# Reading a Minibinder Interface on RimM

A tyrosine in a surface loop lies amid the binding site on our target, the ribosome maturation factor RimM from an unclassified gammaproteobacterium. An 82-residue minibinder was modelled across this loop and the neighboring strands and helices.

Target sequence, possibly a single domain: MEYPDKDHLVIGKITGHYGIKGWVKVFSYSMPINNILNYKDWFFLFNDNFINYVLIDAKEHQKRIIVKFANIDTRDDAKEIIGKDVFINQLDLKKLEDNEYYWRDLEGLSVITAEGFYLGKIQYLFETGANDVMVVKEGNSEYLIPYSLGNIVTDINLDKRRVTVFWDINY

Starting binder: MDVRRVLRRMRILRARIEDEERMEAVALIESEGKKYYLALRYDEDTGAYLAIVFPVGGHRYYPLPVTEEENRKLFERVKRKQ

Predicted complex (target, then binder):
Amino acid sequence: MEYPDKDHLVIGKITGHYGIKGWVKVFSYSMPINNILNYKDWFFLFNDNFINYVLIDAKEHQKRIIVKFANIDTRDDAKEIIGKDVFINQLDLKKLEDNEYYWRDLEGLSVITAEGFYLGKIQYLFETGANDVMVVKEGNSEYLIPYSLGNIVTDINLDKRRVTVFWDINY
Amino acid sequence: MDVRRVLRRMRILRARIEDEERMEAVALIESEGKKYYLALRYDEDTGAYLAIVFPVGGHRYYPLPVTEEENRKLFERVKRKQ
């Protein structure tokens, strides 16, 4: 089925009820999974019309997301959206918050130290069990810098395509 | 977008396994000169498998429902790259 409105983007699906007070389960298509929660205005398609449901609360545990909409207080209130695709308005697209960045957004960014030394560009990230690790290269030099936001990684500026780190190039 | 074509012609550049038992993973892929993020996801509430493609620099997610067998083949390709 083609969507009649080019300005709405599918970002998830309502997969079932959660409890009896109107909460519903959400399968997120976003990367990262919780990016879907950055949007307050969710839309569902009813008879070719996008109807706004306002997100007022959400809980995330591991990969499970449940949400609560304004004025949706019972299972009966929620039944019409069970199984429906979740849409957002393209105009509501938001810049990711620092603690929600994903490696697709970090690749290619320049990395500098707090003192201003350029270390190279992020090639990719990989998981080590504790933190993801940024692989940063400049020529033949390679740095493996833990992606520890608020600790080692102190600033991410997507507009300037730059990441600032506390990293001692001499050790 | 023809998601099945993207997946048939993809070269996996980087990958991370998220759940071995449920065959979930994320990857950066290239297909016919364009880059995409791929997520292999399992919906435990419905038992459905999805291959979700997102063009690098784009704004639209392209979810493709796949069979368990299709997901397993994709997952094994992604796993071999890790």

Every structure here, and every gain, loss or tie, was computed rather than measured. Each step made one or more swaps in the parent sequence, the best binder up to that point, and only improvements were carried forward.

## 1. L50V

L50V was predicted to strengthen binding and entered the parent sequence. On the binder's fourth strand, Leu50 had rested against the target's Phe27 and the loop tyrosine, Tyr29. Valine kept only the Phe27 contact. Its compact, branched shape suits strands and may have fitted more comfortably, though the contacts alone did not explain the gain.

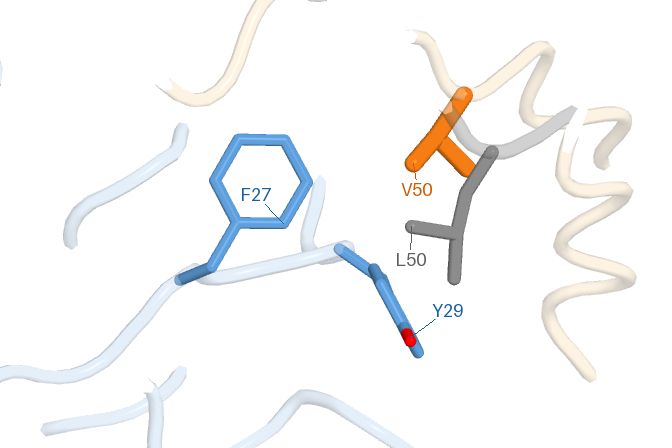
L50V beside the target's Phe27 and Tyr29, with the old side chain gray, the new one orange and target residues blue. In every panel, a dashed line is a polar contact in that particular model; some don't hold up in repeat predictions, and the text doesn't count them.

## 2. Y42F

Y42F left computed binding essentially unchanged and was not retained. On the binder's third strand, both rings only grazed the target's Phe27, so the tyrosine hydroxyl apparently contributed little.

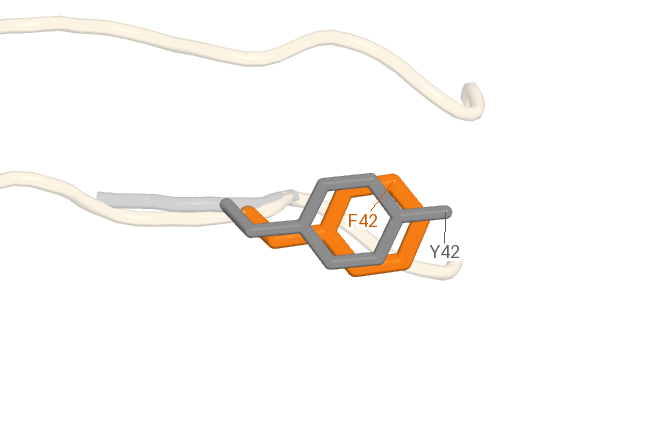
Y42F, with no target residue near enough to be drawn.

## 3. D43Y + I52Q

D43Y + I52Q was predicted to weaken binding severely. The binder's Asp43, on strand three, had lain against the target's Phe27, and Ile52, on strand four, against its Tyr29 and Met31. The variant had no reliable placement on the target. A bulky ring at 43 or a polar amide on the hydrophobic patch at 52 could have been responsible.

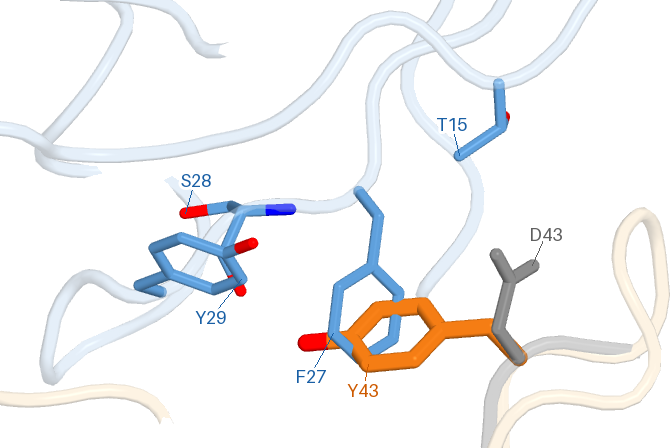
D43Y, overlaid on the earlier pose, near the target's Thr15, Phe27, Ser28 and Tyr29.

## 4. Y37F

Y37F came out level with the parent sequence in the prediction. On the binder's third strand, Tyr37 had touched the target's Trp103 and Tyr124 and hydrogen-bonded to its Glu107 and Leu125 backbone. Phenylalanine, lacking the hydroxyl, merely brushed target Met31 in a shifted pose. Why those losses cost so little was unclear, and tyrosine stayed.

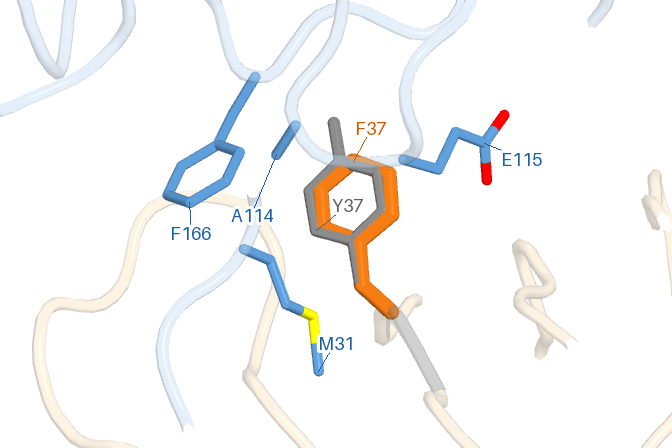
Y37F, with the old binder overlaid on the new pose, near the target's Met31, Ala114, Glu115 and Phe166.

## 5. I52W

Computed binding dropped steeply with I52W. The binder's isoleucine had nestled against the target's Tyr29 and Met31, whereas tryptophan yielded no dependable model of the complex. Both residues are hydrophobic, so the large, rigid indole probably failed on size or shape.

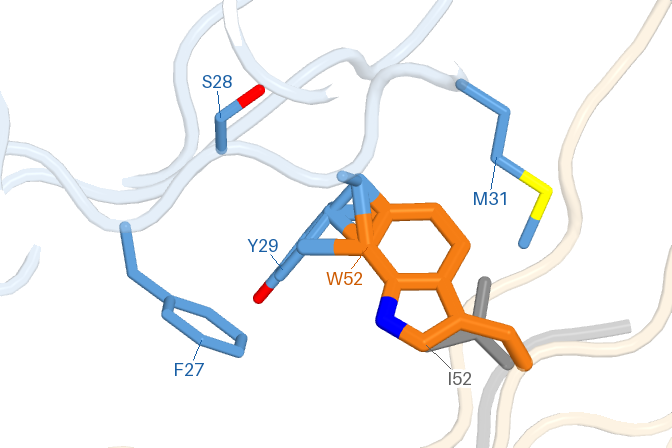
I52W among the target's Phe27, Ser28, Tyr29 and Met31.

## 6. D43F + Y61T

D43F + Y61T fell far behind in the prediction. Besides replacing the binder's Asp43 next to target Phe27, it removed Tyr61, a loop residue that had spanned the target's Ile11, Tyr29, Ser30 and Met31 and hydrogen-bonded to the Met31 backbone. No trustworthy pose remained. Threonine is probably too short to cover that surface, but the ring at 43 may have been equally disruptive.

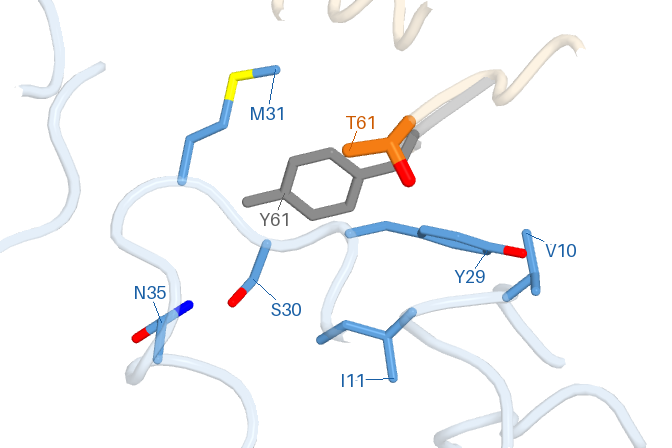
Y61T, overlaid on the earlier pose, near the target's Val10, Ile11, Tyr29, Ser30, Met31 and Asn35.

## 7. P63L

P63L was predicted to destabilize the complex greatly. Pro63, on the binder's fifth strand, had sat against the target's Val10 and Tyr29, and with leucine the binder could not be placed with confidence. Proline offers a compact hydrophobic surface and restrains the backbone, and either property may have mattered.

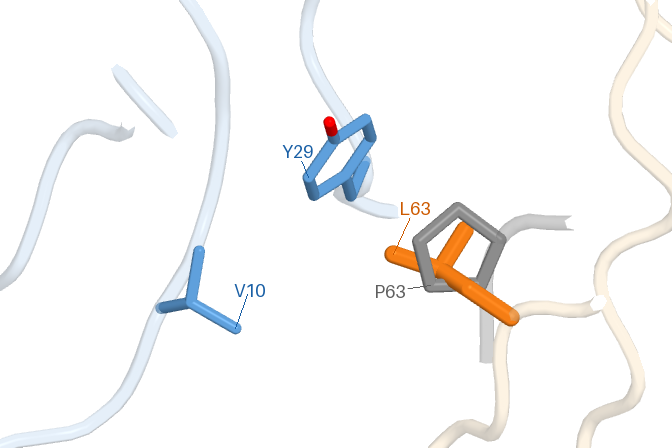
P63L next to the target's Val10 and Tyr29.

## 8. V56Y

V56Y made no appreciable difference to predicted binding and was set aside. The binder's loop residue Val56 had only skimmed target Glu107, while tyrosine reached the target's Tyr124 and hydrogen-bonded to its Leu125 backbone. The pose moved, bringing binder Leu28 against target Phe126 and binder Tyr37 against target Met31, and forming a salt bridge from binder Lys35 to target Glu107. New contacts did not guarantee a better prediction.

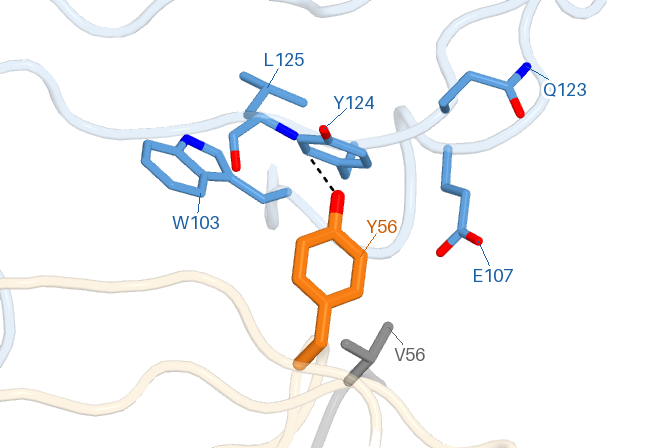
V56Y near the target's Trp103, Glu107, Gln123, Tyr124 and Leu125.

## 9. I52F

The I52F variant was predicted to bind far more weakly. The isoleucine's fit against the target's Tyr29 and Met31 gave way to a complex with no credible arrangement. Phenylalanine thus fared like tryptophan, suggesting that this spot suited a branched aliphatic group better than a ring.

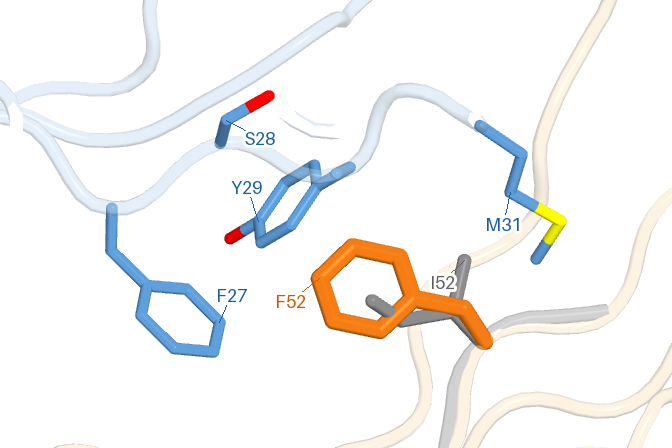
I52F, overlaid on the earlier pose, among the target's Phe27, Ser28, Tyr29 and Met31.

## 10. R60Y

With R60Y, computed binding went down sharply. Arg60, in a binder loop, had leaned on the target's Leu9. Tyrosine preserved that contact and added a hydrogen bond to target Gln90, so the contacts did not account for the decline. Arginine's charge or flexibility may have been useful.

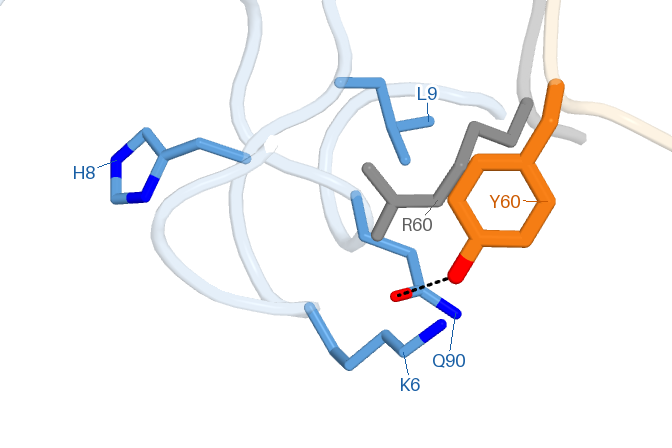
R60Y near the target's Lys6, His8, Leu9 and Gln90.

## 11. P63I

P63I came out behind in the prediction, though by less than P63L. Isoleucine still met the target's Tyr29 but lost its Val10, and the binder shifted. Binder Asp19 gained a salt bridge to target Lys63, while binder Asp45 and Phe54 lost their packing against target Lys25 and Met31, respectively. With both larger replacements unfavorable, proline's particular geometry seemed to help seat the binder.

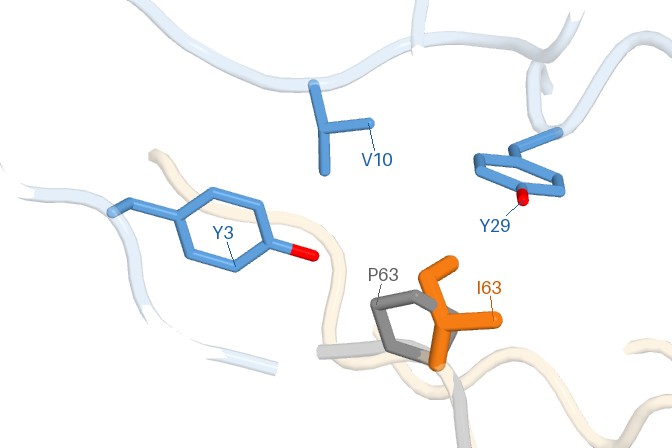
P63I near the target's Tyr3, Val10 and Tyr29.

## 12. F54R + H59F

F54R + H59F was predicted to stabilize the complex, and both swaps joined the parent sequence. On the binder's fourth strand, Arg54 traded phenylalanine's contact with target Met31 for a salt bridge to target Glu107. In the following loop, His59 had touched the target's Leu93, and Phe59 reached its Leu9 and Gln90 as well. Charge pairing and a more hydrophobic ring between leucines were both plausible benefits, but neither swap was tested alone.

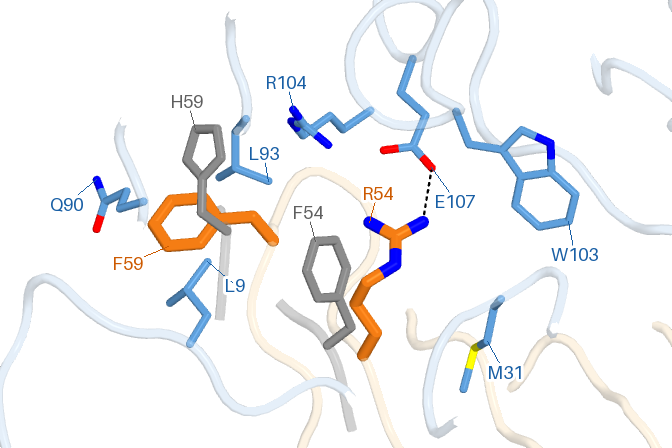
F54R + H59F with the target's Leu9, Met31, Gln90, Leu93, Trp103, Arg104 and Glu107.

## 13. E24Y

E24Y weakened predicted binding by a wide margin. Glu24, on the binder's second strand, had formed a salt bridge with the target's Lys63. The uncharged tyrosine found no lasting partner and the pose changed, suggesting that the charge pair had helped hold the binder in position.

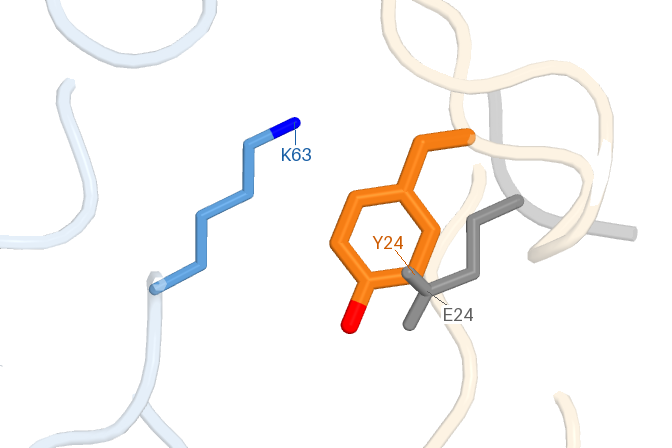
E24Y beside the target's Lys63.

## 14. Y37W

Computed binding held roughly steady with Y37W, which was not adopted. The binder's Tyr37 had contacted the target's Trp103, Glu107, Tyr124 and Leu125, with hydrogen bonds to Glu107 and the Leu125 backbone. Tryptophan made only glancing contact with target Met31. As with phenylalanine, a seemingly well-connected tyrosine proved replaceable in the prediction.

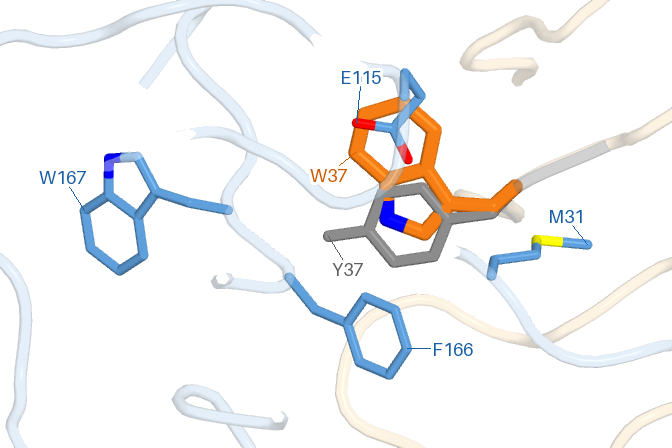
Y37W, with the old binder overlaid on the new pose, near the target's Met31, Glu115, Phe166 and Trp167.

## 15. R41K

R41K was predicted to weaken binding. Arg41, on the binder's third strand, had stretched across the target's Phe27 and Ile33. Lysine kept Phe27 and hydrogen-bonded to the target's Ser28 backbone, but lost Ile33. Since the charge was preserved, arginine's reach and flat guanidinium group were the likelier assets.

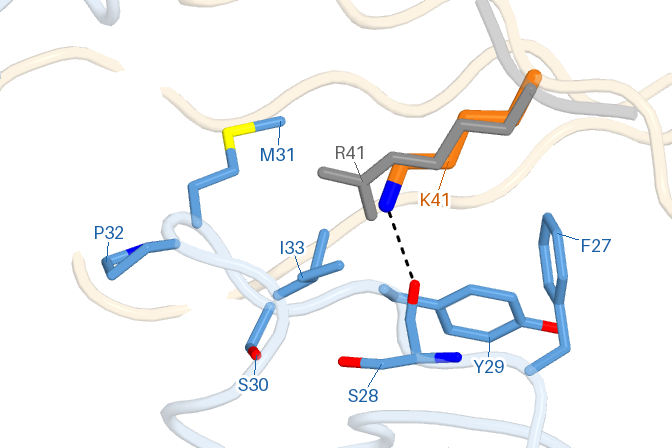
R41K alongside the target's Phe27, Ser28, Tyr29, Ser30, Met31, Pro32 and Ile33.

## 16. L28V

The L28V variant was predicted to bind more tightly and became the parent sequence. On the binder's second strand, valine maintained leucine's contact with the target's Tyr124, and binder Leu13 now met that ring too. The shorter side chain may have let the binder's sheet settle closer.

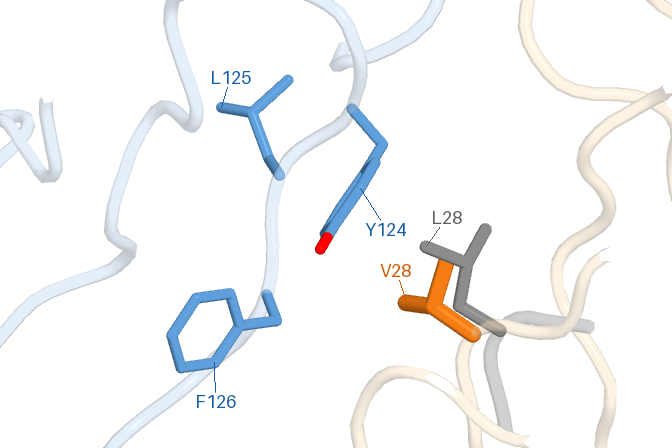
L28V near the target's Tyr124, Leu125 and Phe126.

## The resulting design

The best design combined L28V + L50V + F54R + H59F. It came out far ahead of the starting binder in the prediction, with a confidently modelled interface.

Final binder: MDVRRVLRRMRILRARIEDEERMEAVAVIESEGKKYYLALRYDEDTGAYVAIVRPVGGFRYYPLPVTEEENRKLFERVKRKQ

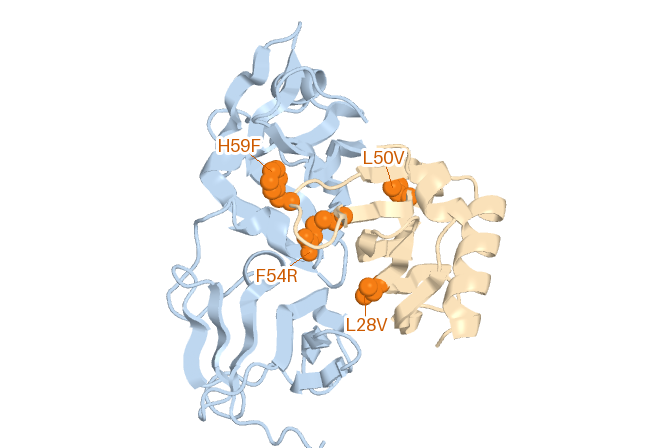
The whole final complex, with the target pale blue, the binder pale orange and the side chains changed from the start as orange spheres.

## What this target wants from a binder

The predictions favored compact hydrophobic residues around the target's Phe27, Tyr29 and Met31: binder Val50, Ile52 and Pro63. Binder Val28 was likewise preferred to leucine against target Tyr124. Binder Tyr61 covered the target's Tyr29 loop and Asp43 adjoined its Phe27, although neither was changed alone.

Among charged positions, the predictions favored binder Glu24 opposite target Lys63, and arginines at 41 and 60 lying along hydrophobic target residues. Binder Arg54, facing target Glu107, and Phe59, against target Leu9 and Leu93, were supported as a pair. Binder positions 37, 42 and 56 accepted the aromatic swaps tried without benefit.

The changes to avoid, by these predictions, were rings at binder position 52, leucine or isoleucine at 63, tyrosine at 24 or 60, and lysine at 41. Both double swaps that placed a ring at 43 also fared poorly. Overall, the models favored close fit and paired charges over added bulk.